Variants of a minibinder against an archaeal WD40 repeat protein

Target, a WD40 repeat domain-containing protein from Archaea (possibly a single domain of it): MPNGIVTAHADSRLIFKPVNGREKVVKLPRRVTVMMGFQDSEGNISRLIVGDHSGAVRTISYPEMKLDQSFQLTVSRVTALSVHEASGKKMVIAGLDNGEIHAIDESLPKGSLKLLKLDGAIGLISSNEEILTIHSGWVRDVRQWNGDAMTPARRLFEPPIPPNRRKSTQLTLKTAAPA

Starting binder, 94 residues: NSPEEQEEEQSQKKFLKFFAKQLGAVLAVGKNPKFSFSKEEKKFLKLAKKIRKAIKKALKSGDKKKIEEIAEKLVKNGNTIRKYMYSIMDKLSQ

The predicted pose of the binder on its target:
């Protein structure tokens, strides 16, 4: 499996720079705002998942770097991505800066489902077993979702965090194999 | 009270104590005659003083309902409050 670095650029390109071999580039419809690798059963990245400035989540073939699927959620910046596994099924979970949380999976009727709307912009989503941990503004929201039913949230209030002052960002993803 | 409810209550108190301290720093910058503030920033400084006083009163009273109500209001208005707190504190960096 090739290793390297994927970077996202202001002109809506993703550039894969492998450790060995030639660069590969894909031009996307919108600027990428968040990016993650999607792992196969062996822990190798089999595709990239990106969220963009306009509220779409897209899948990118890896290492070929070709746009595969696009899922338009809402008109709001995608700010967080994670993988949630429940009932033997993996789903991509996207958080947006309008506070919405969506699950993305081809088996869903429209390819995506709005799960929640929280008060603050989504800064981070993590998942372990069936537990979702969602950072929304000054609150860490913790709940269980089995793919069908969702528990009430437990909320932990967190100290204020200074805003990020960077005007432009270049996202970087190392695609090295896990240890 | 469940362990989960106790943890949330403790996090609310910790959050409010820290937030009151941050508002104190914001108010100190607001009193510095070397800095100028917009109309909106001046309105926020007046509000910040009221919020800090209310937080301190609620924490001193130990009234769990009042503490929860203030924490919830801060969360619901969080984006606006964060904007002005940081706008004011940025005067120190310019």
């Amino acid at each position: 499996m090739p290793n390297g670095i994927v970077t996202a650029h202001a002109d809506s390109r993703l550039i894969f720079k492998p450790v060995n071999g030639r660069e590969k580039v894909v031009k996307l419809p919108r600027r990428v705002t968040v990016m993650m690798g999607f792992q196969d059963s062996e822990g190798n990245i089999s595709r990239l998942i990106v969220g963009d400035h306009s509220g779409a989540v897209r899948t990118i073939s890896y290492p070929e770097m070709k746009l595969d699927q696009s899922f338009q959620l809402t008109v709001s910046r995608v700010t967080a991505l994670s993988v949630h596994e429940a009932s033997g099924k993996k789903m991509v979970i996207a958080g947006l800066d309008n506070g919405e949380i969506h699950a993305i999976d081809e088996s869903l009727p429209k390819g995506s489902l709005k799960l929640l709307k929280l008060d603050g912009a989504i800064g981070l989503i993590s998942s372990n077993e069936e537990i979702l941990t969602i950072h929304s503004g000054w609150v860490r929201d913790v709940r269980q979702w089995n793919g069908d039913a969702m528990t009430p949230a437990r909320r932990l209030f967190e100290p204020p965090i200074p805003p990020n002052r960077r005007k432009s960002t270049q996202l970087t993803l190392k695609t090295a194999a896990p240890a | 009270n469940s362990p989960e409810e106790q943890e949330e209550e403790q996090s609310q108190k910790k959050f409010l104590k820290f937030f009151a301290k941050q508002l104190g720093a914001v108010l100190a910058v607001g009193k510095n005659p070397k800095f100028s503030f917009s109309k909106e920033e001046k309105k926020f400084l007046k509000l910040a003083k009221k919020i800090r006083k209310a937080i301190k009163k609620a924490l001193k009273s130990g009234d769990k309902k009042k503490i929860e109500e203030i924490a919830e209001k801060l969360v619901k208005n969080g984006n606006t409050i964060r904007k002005y707190m940081y706008s004011i504190m940025d005067k120190l960096s310019q």

The site combines target strand residues Val139 and Arg154 to Phe157 with loops carrying Asp119, Trp138 and a proline-rich stretch from Pro159 to Pro163. The binder meets it with helices 1, 3 and 4. Every residue numbered above 94 below is the target's, and the rest are the binder's. All structures and outcomes are computed predictions, and real binding may differ.

The binder bearing Gln12Lys, Phe19Met and Gly78Gln is predicted to far outperform the starting design. In helix 4, Gly78 only grazes target Trp138, whereas Gln78 lies against Gly120, Gly137 and Trp138 and hydrogen bonds to the tryptophan's backbone. In helix 1, Lys12 and Met19 keep their predecessors' partners, while Glu8 switches its salt bridge from target Arg155 to Arg154. Filling the space at 78 plausibly helps, but the three changes share the credit. This mutant becomes the incumbent, the design on which further changes are made.

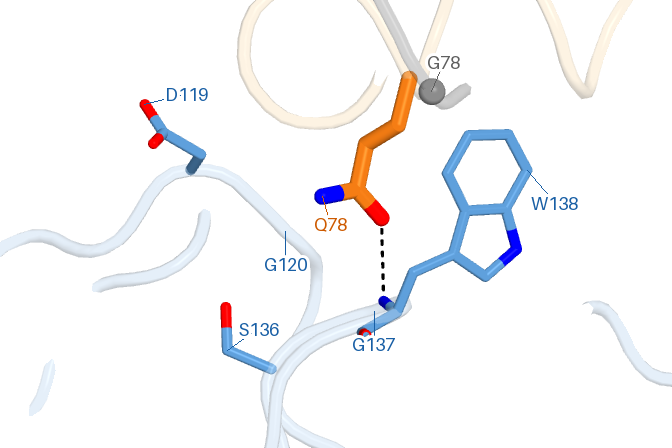
Gly78Gln beside target Gly120, Gly137 and Trp138, with the old residue gray, the new orange and the target blue. Each close-up shows one of several predicted models, with close polar atoms joined by dashes; the discussion ignores those that don't recur across predictions.

In the Lys12Ile, Phe15Leu and Tyr86Trp mutant, the binder's modelled hold on the target is much weaker. In the incumbent, Lys12 touches target Phe157, Phe15 sits among Trp138, Phe157 and Pro160, and Tyr86 in helix 4 meets Pro163. The mutant cannot be placed reliably, so the cause stays unassigned. All three changes are dropped.

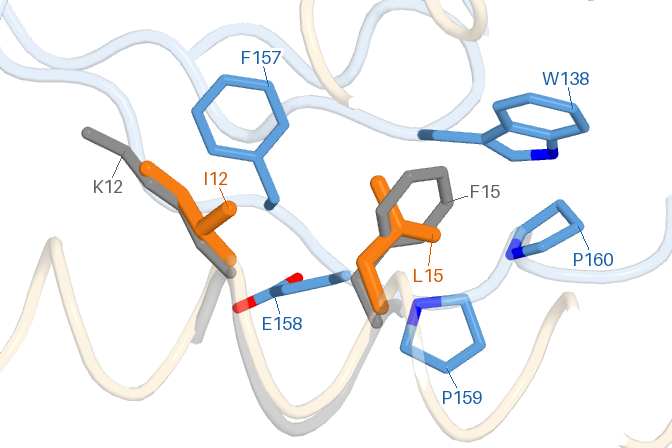
Phe15Leu and Lys12Ile near target Trp138, Phe157 and Pro160.

For predicted binding, Glu8Trp is severely detrimental. Glu8 in helix 1 pairs with target Arg154, and with tryptophan there no dependable complex emerges. The bulky, rigid ring may be hard to fit beside the target strand. Glu8 stays.

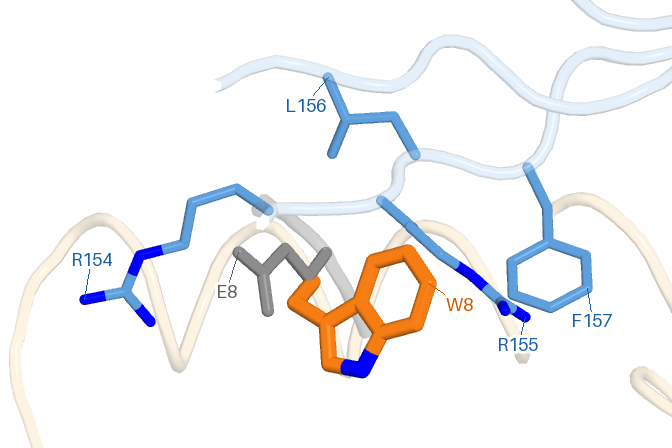
Glu8Trp alongside target Arg154 to Phe157.

With Glu7Arg, computed binding suffers. Glu7 in helix 1 forms a salt bridge with target Arg154 and leans on Leu156. Arginine loses the bridge and only brushes the leucine, and binder Lys76 also loses its bridge to target Asp119. A positive side chain probably makes a poor neighbor for Arg154, and the incumbent stands.

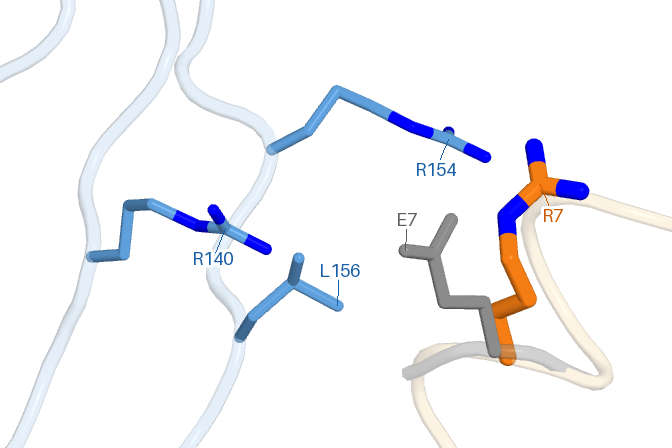
Glu7Arg with target Arg140, Arg154 and Leu156.

After Phe18Ala, the binder is expected to bind tighter. Both side chains reach from helix 1 to target Pro159 and Pro160, so the contacts do not explain the gain. Perhaps a methyl group fits against these rigid prolines more easily than a ring does. Ala18 joins the incumbent.

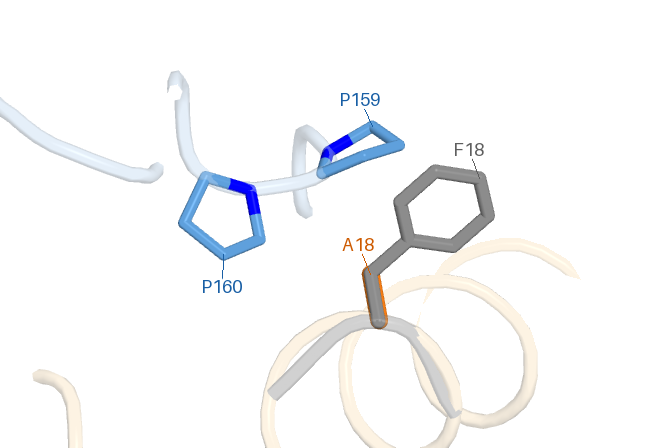
Phe18Ala facing target Pro159 and Pro160.

It would seem that Glu4Ala, Ala71Glu and Val75Tyr together leave predicted affinity far lower. Glu4 in helix 1 rests on target Arg154. In helix 3, Ala71 meets Phe157, and Val75 nestles among Asp119, Trp138, Val139 and Phe157. Added charge or bulk could disturb this largely nonpolar patch, but the mutant's placement is too uncertain to tell. None of the changes is kept.

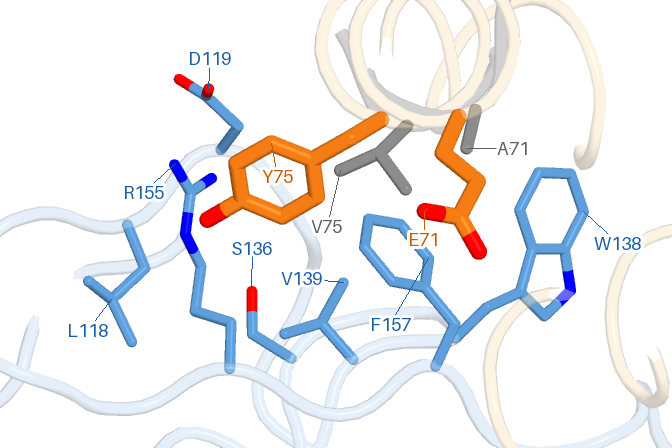
Val75Tyr and Ala71Glu near target Trp138, Val139 and Phe157.

The binder bearing Gln78Pro outperforms the incumbent in the prediction. Proline gives up the hydrogen bond to the backbone of target Trp138, but extends the packing from Gly120 and Trp138 to Asp119 and Gly137. Binder Asn79 gains a hydrogen bond to the backbone of target Ala121, while Val75 leaves Asp119 and Arg82 leaves Trp138. The compact ring may fit closely against these glycine-bearing loops, and proline often suits the beginning of a helix. Pro78 is carried forward.

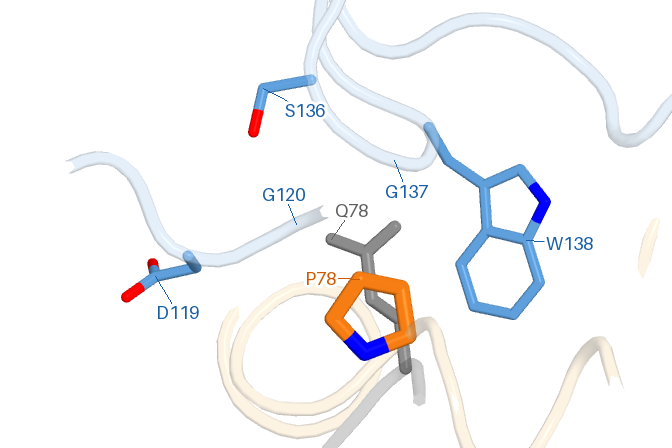
Gln78Pro among target Asp119, Gly120, Gly137 and Trp138.

In the Ser93Gln mutant, the computed hold on the target is essentially unchanged. Ser93, at the end of helix 4, only skims target Arg166, and glutamine finds no lasting partner. The position appears peripheral, and serine remains.

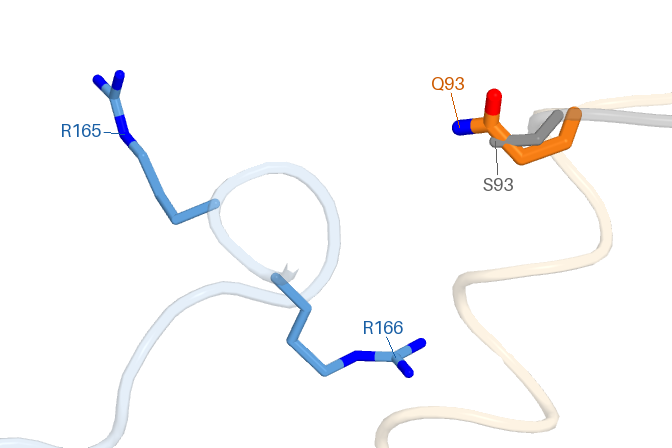
Ser93Gln with target Arg165 and Arg166.

For modelled binding, Met19Ala is highly detrimental. Met19 lies against both target Trp138 and Pro160, whereas alanine loses the tryptophan and hardly reaches the proline. Unlike neighboring position 18, this one seems to need a long hydrophobic side chain. Met19 is retained.

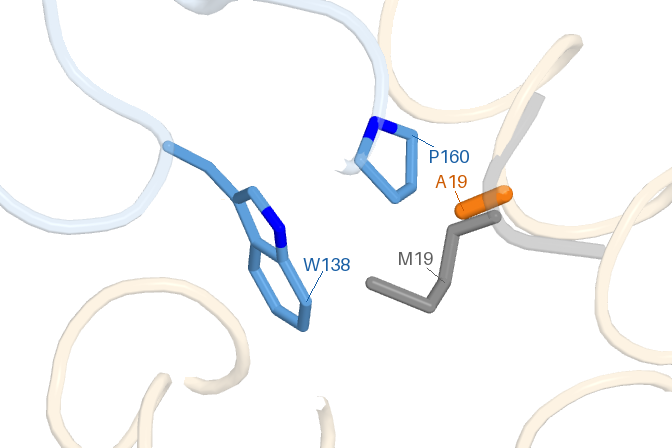
Met19Ala opposite target Trp138 and Pro160.

With Phe15Asp, predicted binding suffers badly. The Phe15 ring extends from helix 1 into the cluster of target Trp138, Phe157 and Pro160. The mutant yields no trustworthy bound arrangement, presumably because aspartate covers little of this nonpolar surface and its charge is costly to bury. The incumbent keeps Phe15.

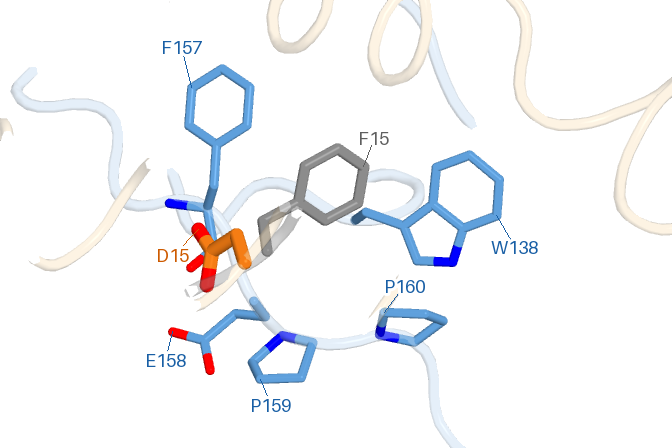
Phe15Asp, overlaid on the incumbent's pose, near target Trp138, Phe157 and Pro160.

After Lys12Met, Lys21Pro and Ser93Asp, the binder is expected to bind much as before. Met12 contacts target Phe157 as lysine does, suggesting that a long aliphatic chain serves here. Position 21 in helix 1 has no stable partner either way, and Asp93 has none. Binder Glu8 trades Arg154 for Arg155 and touches Phe157, and Gln22 hydrogen bonds to the backbone of target Pro160, without net benefit. The changes are not adopted.

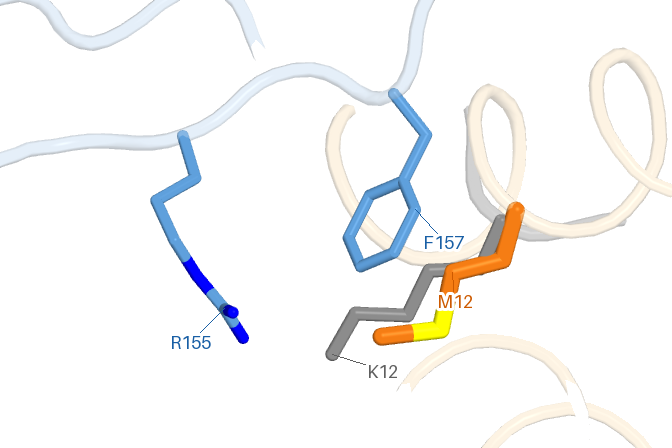
Lys12Met beside target Arg155 and Phe157.

It would seem that Ala71Met leaves computed affinity much lower. Methionine still meets target Phe157, but its surroundings rearrange. Binder Glu8 loses its bridge to Arg154, Val75 loses Trp138 and Pro78 loses Asp119. New contacts, from Phe15 to target Glu158 and from Leu74 and Arg82 to Trp138, do not compensate. The longer side chain may push helix 3 out of position, and Ala71 stays.

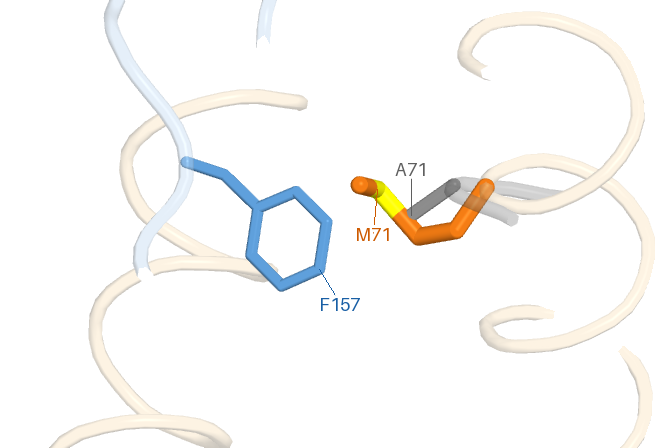
Ala71Met against target Phe157.

The binder bearing Phe15Trp, Lys76Arg and Ser93Asp is predicted to fall far short of the incumbent. Trp15 keeps target Trp138 and Phe157, exchanges Pro160 for Pro159 and hydrogen bonds to the Glu158 backbone. Arg76 in helix 3 loses lysine's salt bridge to target Asp119, while Asp93 gains one to Arg165. Binder Ala71 and Val75 part from Phe157 and Trp138 respectively, Glu8 shifts to Arg155, and Lys12 comes close to that same positive residue. The larger ring may unseat helix 3, though no change is isolated. All three are set aside.

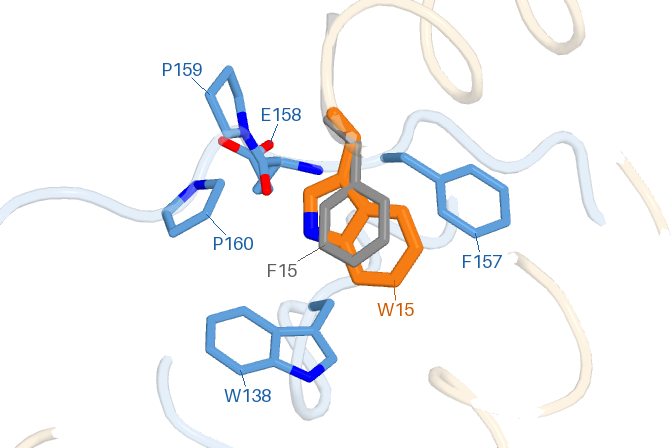
Phe15Trp with target Trp138 and Phe157 to Pro160.

In the Glu8Met mutant, the modelled hold on the target is about the same. The salt bridge to target Arg154 disappears, and methionine instead lies along Arg154, Arg155 and Leu156. Flexible packing apparently substitutes for the charge pair, which suggests that tryptophan's problem here is size or shape. The incumbent keeps Glu8.

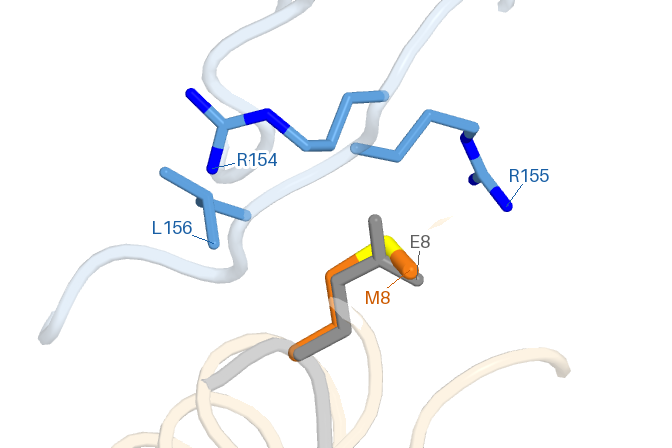
Glu8Met along target Arg154, Arg155 and Leu156.

For predicted binding, the combination of Pro78Gln, Ile81Leu and Ser93Asp is detrimental. Gln78 regains its hydrogen bond to target Trp138 but lacks proline's contact with Asp119, and Asn79 loses its bond to Ala121. Leu81 in helix 4 touches Trp138 as isoleucine does. Asp93 meets target Arg165, Gln22 engages Pro160 and Arg82 returns to Trp138. The decline agrees with the earlier single change at 78, although the other changes may contribute. The incumbent stands.

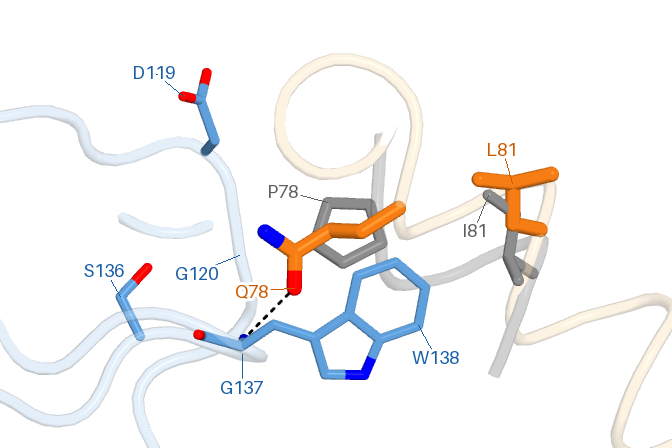
Pro78Gln and Ile81Leu near target Asp119, Gly120 and Trp138.

With Lys12Asn, computed binding suffers greatly. Asparagine still reaches target Phe157, but binder Ser11 loses its packing there and Val75 separates from Trp138, which Arg82 now touches. A short polar side chain may cover the Phe157 ring less well than the longer lysine or methionine. Lys12 is kept.

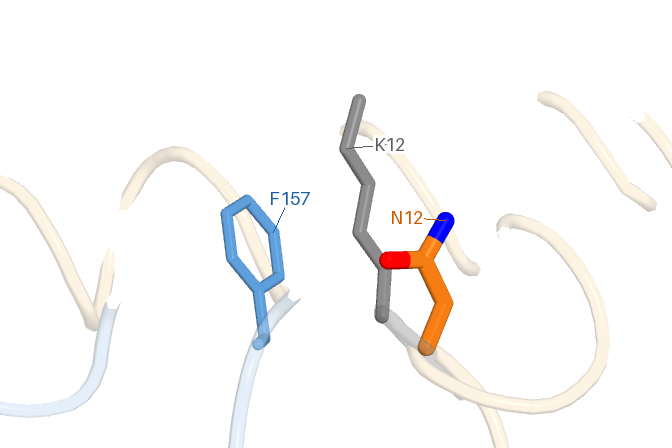
Lys12Asn next to target Phe157.

The best design overall carries Gln12Lys, Phe18Ala, Phe19Met and Gly78Pro. It is predicted to bind far better than the start, and its interface is modelled with confidence.

Its sequence: NSPEEQEEEQSKKKFLKAMAKQLGAVLAVGKNPKFSFSKEEKKFLKLAKKIRKAIKKALKSGDKKKIEEIAEKLVKNPNTIRKYMYSIMDKLSQ

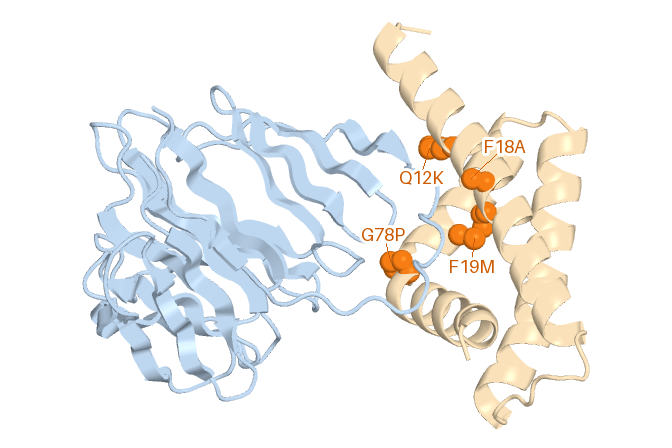
The whole complex, with the target pale blue, the binder pale orange and side chains that differ from the start as orange spheres.

The predictions favor a closely fitted hydrophobic surface around target Trp138, Phe157 and Pro160. On helix 1, that means phenylalanine at 15, a long nonpolar side chain such as methionine at 19, a long one such as lysine at 12, and small alanine at 18. Helix 3 does better with alanine than methionine at 71, and helix 4 with proline at 78 against the target loops. Val75 and Ile81 complete the patch, though neither is tested alone.

Around this center, the predictions favor glutamate at binder position 7, facing target Arg154. Lys76 pairs with target Asp119, but its separate worth is untested. Position 8 accepts glutamate or methionine, and position 93 appears to matter little. The changes to avoid are a positive charge at 7, a bulky ring at 8, a short polar residue at 12, an acid at 15, truncation at 19 and extra bulk at 71.